# Substitutions in a nanobody against a response regulator

The target was a two-component system response regulator from Verrucomicrobiota.

Target sequence: MAHILIIDDDPGVRGVLKAMLERAGYDVAAGGGGVEGLKLAHARRPDLVLLDIEMPGMNGFDVCSLIKTDTALASVPVVIMTGRPIAGVPARAQAVGAVDLLAKPFERDSLLRKVGAYLAGGVAGR

Starting nanobody, numbered sequentially: QVQLQESGGGLVQAGGSLRLSCAASGITISGNVMAWYRQTPGKQRERIAIIFSNGDTIYVDSVKGRFTISRDDAKNTMYLQMNSLIPEDTAVYYCNLILLGGYGPEQFWGRGTQVTVSS

Backbone model:
Amino acid sequence: MAHILIIDDDPGVRGVLKAMLERAGYDVAAGGGGVEGLKLAHARRPDLVLLDIEMPGMNGFDVCSLIKTDTALASVPVVIMTGRPIAGVPARAQAVGAVDLLAKPFERDSLLRKVGAYLAGGVAGR
Amino acid sequence: QVQLQESGGGLVQAGGSLRLSCAASGITISGNVMAWYRQTPGKQRERIAIIFSNGDTIYVDSVKGRFTISRDDAKNTMYLQMNSLIPEDTAVYYCNLILLGGYGPEQFWGRGTQVTVSS
Repeated sequence: MAHILIIDDDPGVRGVLKAMLERAGYDVAAGGGGVEGLKLAHARRPDLVLLDIEMPGMNGFDVCSLIKTDTALASVPVVIMTGRPIAGVPARAQAVGAVDLLAKPFERDSLLRKVGAYLAGGVAGR
Repeated sequence: QVQLQESGGGLVQAGGSLRLSCAASGITISGNVMAWYRQTPGKQRERIAIIFSNGDTIYVDSVKGRFTISRDDAKNTMYLQMNSLIPEDTAVYYCNLILLGGYGPEQFWGRGTQVTVSS
């Protein structure tokens, strides 16, 4: 069973994504901020991280950088989520090592297809 | 221009303690993420402890409860207190500073300090 970690400061977004992914058969953890999310990733290595960039304090680009610089987590696919896909965001997402960028709000079927694809291309955990 | 200088490494018997220091120059550590890595021969460099600007910390399981990372931003220095040392802790220990907020992580590294734990 694939383990998905959601990191997003919006409890509504966390709740909707968690429910959607759990109904699809995934095991899901959700953190409300960057440090909490990183602690969750260390407690149980995820197979995929869905990561909001617009968070107070530590933004999602920084969280992605910290995941990718950690030997234990560097191979975990990270997908960045944004409500504002403005110029520079795709280039920065790629530069910090994200595998993709998704715009909010999500279309359910599109999100579930993409999640399945990211997991199929992912590297096996420990 | 940016330099990270580790000190405090050496030879210690199992069960002993060491305190590593990392003094930074050419950059302030205040506001930045700092970490300790270690590397044994033939293995990849492993991040064992990280300290955030607000003082929050994360440790890998192999050192949790035995090692304590700390920072003194006024002295521009990070520390690693290493207690209850075991031979498996023998490694080169590296200080690491991670600059966030750019178009990709920029890291600075010290030259490393050897820790050797004898049985």

Every structure here was predicted and every binding outcome inferred from those predictions, with nothing measured.

## I58L/P105L

In the starting nanobody, the first parent, I58 in CDR2 lay against the target's L38, K39 and H42, while P105 in CDR3 met its S65 and T69. With leucine at both positions, the mutant was predicted to bind worse and was dropped.

The new L58 kept the same partners, but L105 moved to the target's A95 and V96. That shift may have mattered, though neither substitution was tested alone.

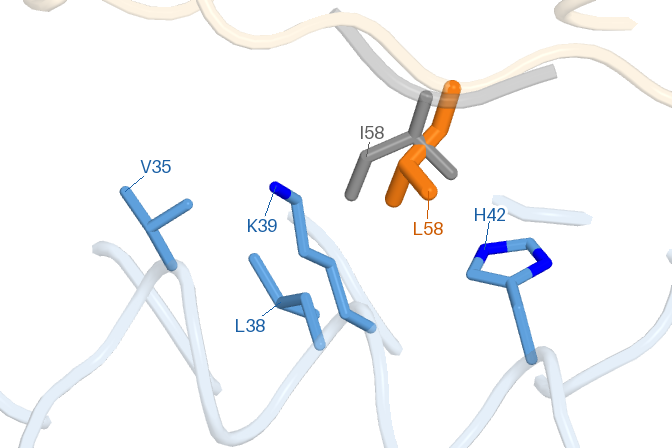
I58L is shown with the old side chain gray, the new one orange, and target residues V35, L38, K39 and H42 blue. Throughout, dashed lines are the polar contacts of just the one model drawn; some don't hold up in repeat predictions, and the text doesn't count them.

## N54T/G101N

This pair changed the nanobody's N54, which had no stable contact, and G101, whose backbone hydrogen-bonded to the target's D62. The mutant was superior by the score and became the parent.

T54 still lacked a partner and N101 only grazed D62, so these contacts did not explain the gain.

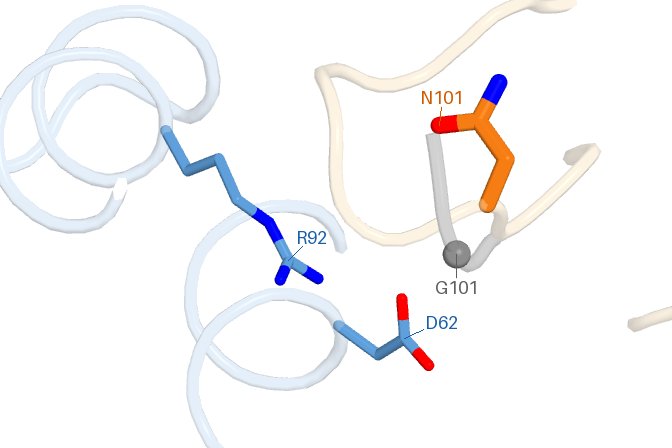
G101N appears with the target's D62 and R92.

## L100R/G102L

In CDR3, arginine replaced L100, which rested on the target's D62 and L66, and leucine replaced G102, whose backbone hydrogen-bonded to its D62 and R92. Predicted binding was far worse, and the parent stayed.

The mutant could not be placed reliably on the target. Arginine might seem suited to a nearby aspartate, but a charge beside the target's L66, or bulk in place of glycine, may have disrupted the fit.

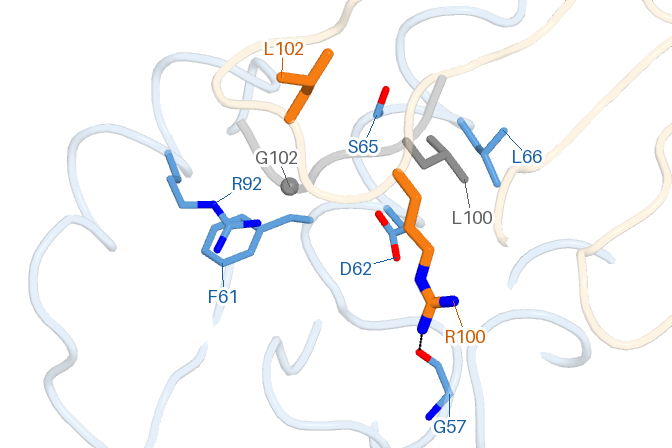
L100R/G102L is drawn with target residues including D62, L66 and R92.

## V33D/I58D

Aspartate went in at both V33, a CDR1 residue that brushed the target's L66, and I58, which covered its L38, K39 and H42. This mutant was far inferior by the score.

No convincing binding mode emerged. Burying a carboxylate near leucine is costly, which plausibly outweighed any attraction to the target's K39.

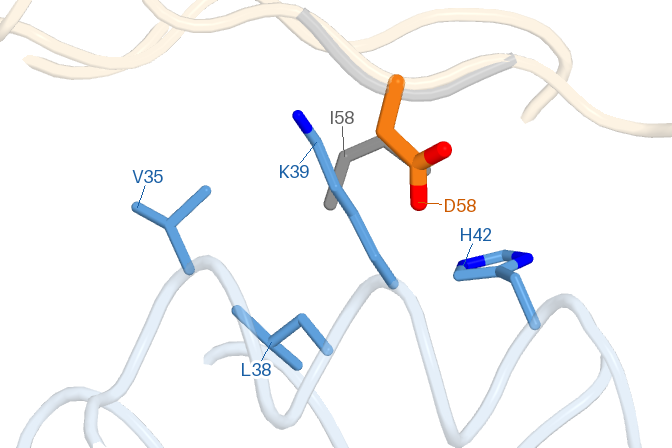
I58D, laid onto the parent's pose, is shown with the target's V35, L38, K39 and H42.

## F52Y/I58Q

Both substitutions made CDR2 more polar. F52 had sat on a hydrophobic patch formed by the target's V35, L38, M58 and L66, with I58 alongside on L38, K39 and H42. The mutant was predicted to bind much worse.

Its position on the target was uncertain. The added hydroxyl or amide may have lacked a hydrogen-bond partner on this greasy surface.

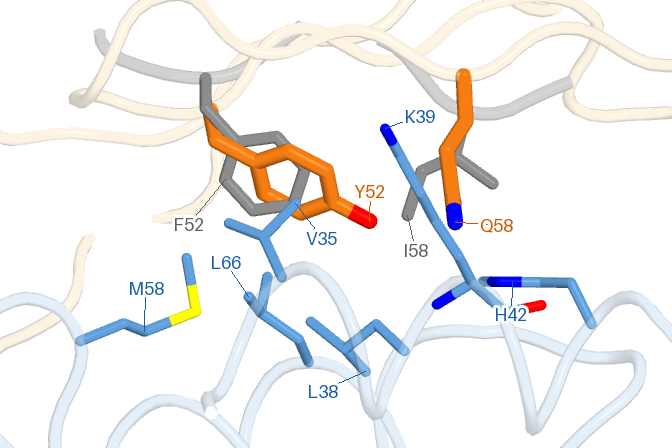
F52Y/I58Q appears with the target's V35, L38, K39, H42, M58 and L66.

## I58L/Y103F

Leucine again replaced the nanobody's I58, over the target's L38, K39 and H42, while Y103, which leaned on the target's R92, lost its hydroxyl. By the score, the result was far inferior to the parent.

F103 still met R92, but L58 no longer reached H42. Both mutants containing I58L fell behind, hinting that isoleucine's branching fitted better, although each carried a second substitution.

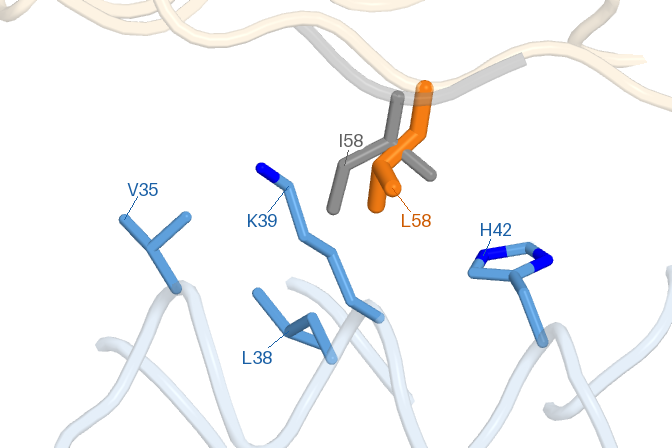
I58L is seen beside the target's V35, L38, K39 and H42.

## D56Y

A single substitution put tyrosine in place of CDR2's D56, which touched the target's V35. The mutant was predicted to bind far worse.

Y56 made no lasting contact. An aromatic ring can suit a valine neighbor, but here the larger side chain apparently could not settle where aspartate had.

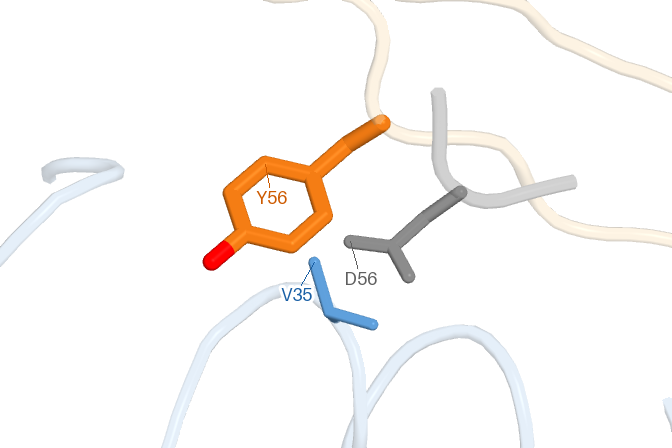
D56Y is shown with the target's V35.

## Y103E/G104L

Glutamate replaced the nanobody's Y103, next to the target's R92, and leucine replaced G104, which skimmed its S65, A95 and V96. The mutant was inferior by the score and was set aside.

Both new residues contacted R92, with E103 adding a salt bridge and a backbone hydrogen bond. The nanobody's D56 also paired with the target's K39, and its R47 and I50 pressed on L66. However, framework residues Y37, Q44 and R45 lost their hold on the target's T69 and T71. The new contacts seemingly did not make up for that loss.

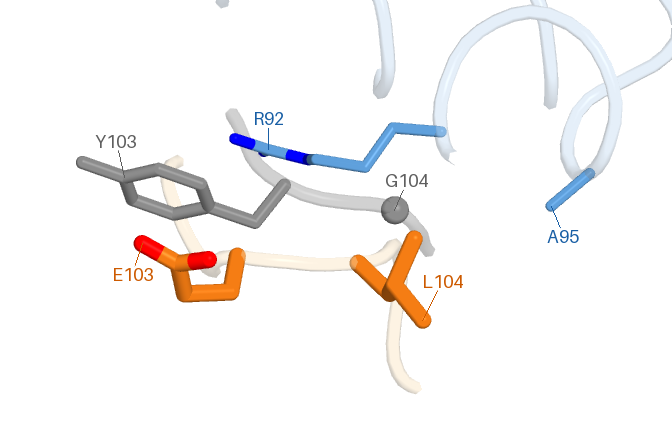
Y103E/G104L appears with the target's R92 and A95, with the parent laid onto the new pose.

## L100D/P105D

Two CDR3 residues became aspartate: L100, which met the target's D62 and L66, and P105, which met its S65 and T69. The prediction was for much worse binding.

There was no dependable pose to inspect. Two negative charges near the target's D62 would probably be repelled, and nonpolar surface was removed as well.

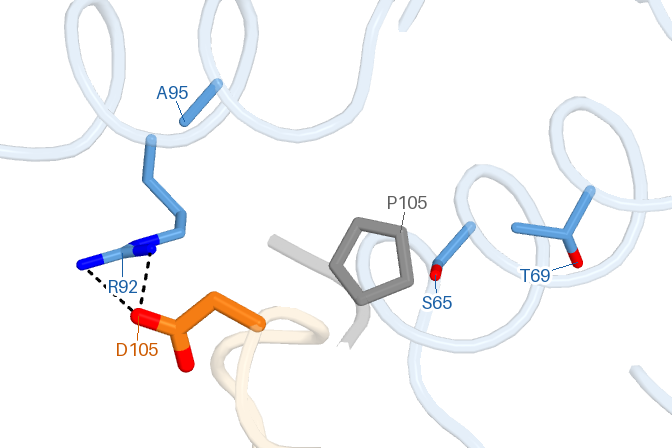
P105D is drawn with the target's S65, T69, R92 and A95.

## L100Y/G102F

Aromatic rings replaced the nanobody's L100, on the target's D62 and L66, and G102, whose backbone bonded to D62 and R92. The mutant proved far inferior by the score.

The modelled complex was unreliable. Two large rings may simply have crowded a loop that lay close to the target.

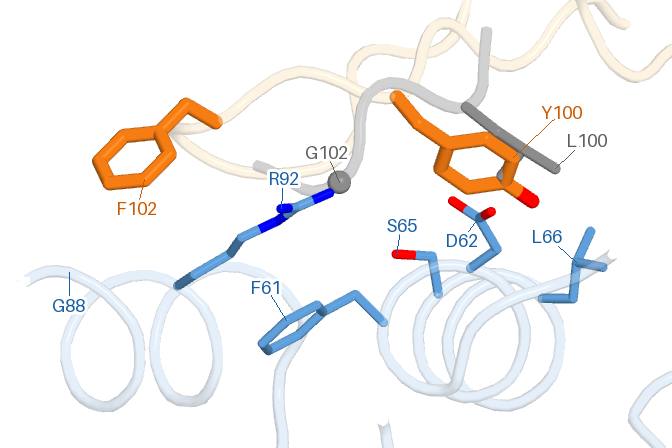
L100Y/G102F is shown with target residues including F61, D62, L66 and R92.

## G102D/Q107S

This mutant put a charge at G102, the backbone partner of the target's D62 and R92, and shortened Q107, which lay against its T69. It was predicted to bind far worse.

D102 kept only the bond to R92, and S107 had no steady partner. The nanobody's D56 gained a salt bridge to the target's K39, but Y37, Q44 and R45 again let go of the target's T69 and T71. Repulsion between D102 and the target's D62 could have shifted the nanobody.

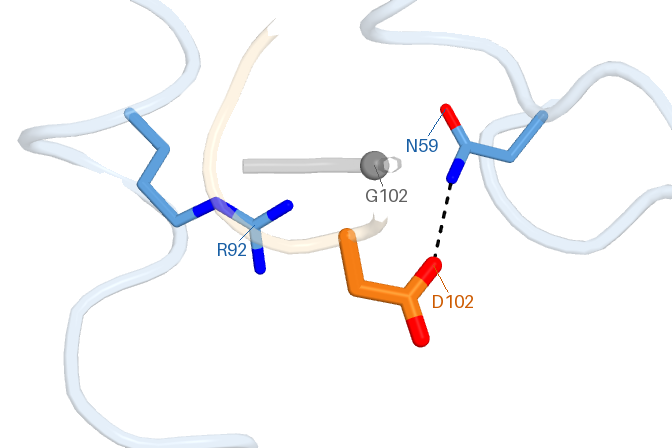
G102D appears with the target's N59 and R92, with the parent laid onto the new pose.

## I58V/L100F

The nanobody's I58, on the target's L38, K39 and H42, shrank to valine, while L100, on its D62 and L66, grew to phenylalanine. The pair was greatly inferior by the score.

Both positions kept their partners, and F100 added the target's S65. Nearby, though, CDR3's I98 came away from L66 and its Y103 from R92, suggesting that the ring displaced the surrounding loop.

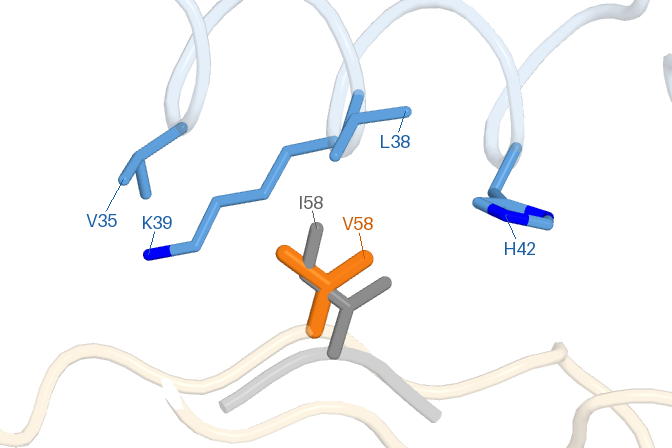
I58V is drawn with the target's V35, L38, K39 and H42.

## M34L/L99R

Leucine replaced M34 in CDR1 and arginine replaced L99 in CDR3, neither of which had consistently touched the target. The mutant was predicted to bind better and became the parent, with N54T/G101N retained.

The new residues made no stable contacts either, leaving the gain unexplained. An indirect effect on loop shape was one possibility.

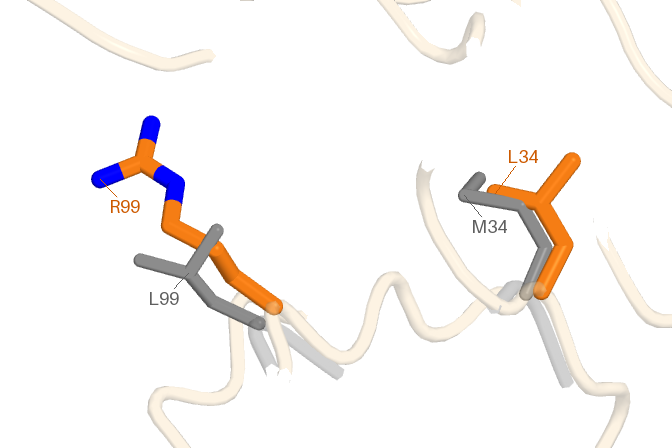
M34L/L99R is shown with no target residue close enough to draw.

## P105I

Isoleucine replaced the nanobody's P105, which rested on the target's S65 and T69. Superior by the score, this mutant became the parent.

I105 lay along the target's helix at D62, S65 and L66. The nanobody's D56 gained a salt bridge to K39 and its L100 reached M58. Meanwhile, F52 and L100 left the target's L66, and G102 lost its bond to R92. Isoleucine's shape probably suited this helix, since leucine, in a different background, had turned toward the target's A95 and V96.

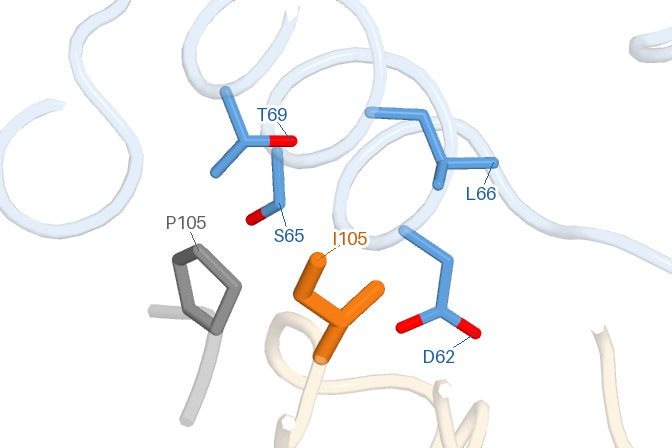
P105I appears with the target's D62, S65, L66 and T69.

## F52L/G104Y

Leucine replaced the nanobody's F52, which covered the target's V35, L38 and M58, and tyrosine replaced G104, whose backbone now hydrogen-bonded to its D62. Predicted binding was much worse than the parent's.

L52 reached only M58, and Y104 merely brushed the target's V96. The nanobody's Q44 gained contact with T71, but its D56 lost K39 and its L100 lost M58. Leucine was perhaps too small to span the patch, and tyrosine may have prevented the backbone's close approach.

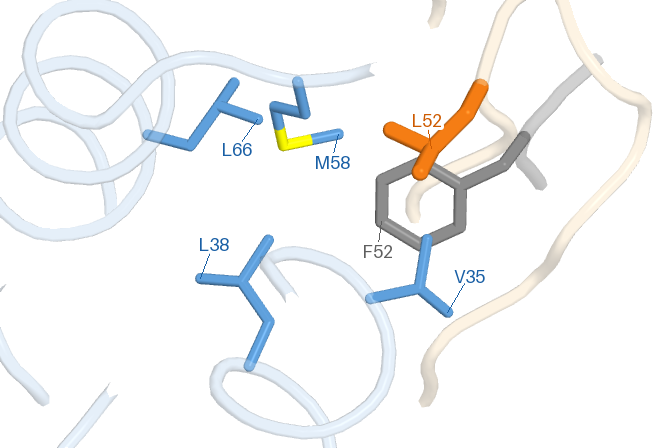
F52L is shown with the target's V35, L38, M58 and L66.

## G102A

One methyl group was added at the nanobody's G102, whose backbone now hydrogen-bonded to the target's N59 and D62. The mutant was far inferior by the score and was not kept.

A102 bonded to the target's R92 instead. The nanobody's I105 gained T69, but its D56 and L100 lost K39 and M58, respectively. Such a large effect suggested that the loop needed glycine's small size or unusual backbone angles.

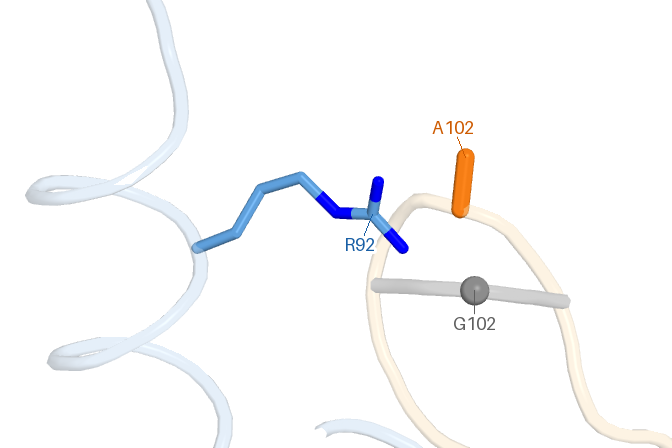
G102A appears with the target's R92, with the parent laid onto the new pose.

## What this target wants from a binder

The best design carried M34L/N54T/L99R/G101N/P105I. It had a confidently modelled interface and was predicted to bind far better than the starting nanobody.

Final sequence: QVQLQESGGGLVQAGGSLRLSCAASGITISGNVLAWYRQTPGKQRERIAIIFSTGDTIYVDSVKGRFTISRDDAKNTMYLQMNSLIPEDTAVYYCNLIRLNGYGIEQFWGRGTQVTVSS

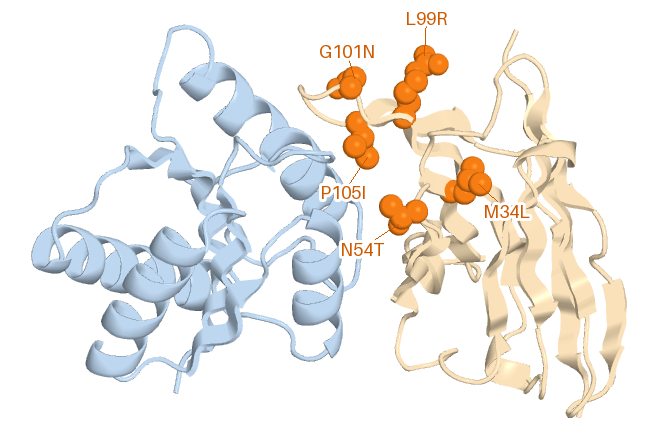
The whole final complex shows the target pale blue, the nanobody pale orange and the side chains that differ from the start as orange spheres.

In CDR2, the predictions favored hydrophobic side chains of particular shapes: F52 over the target's V35, L38 and M58, and I58 over its L38, K39 and H42. The small, acidic D56 suited the neighboring target residues V35 and K39.

In CDR3, they favored aliphatic I98, L100 and I105 around the target's D62 to L66 helix. Glycines at 102 and 104 brought the backbone within hydrogen-bonding reach of D62, while Y103 met the target's R92. Only P105I was shown to help on its own, as the other retained substitutions came in pairs and made little or no contact.

The framework mattered too. Y37, R45 and R47 hydrogen-bonded to the target's L66 to T71 stretch, and R47 supplied a positive charge for its D70.

The predictions argued against polar or charged replacements at the hydrophobic positions, aromatic rings at 56 or 100, and side chains at 102 or 104, though only D56Y and G102A isolated those costs. They also favored keeping the framework's hydrogen bonds over trading them for new salt bridges.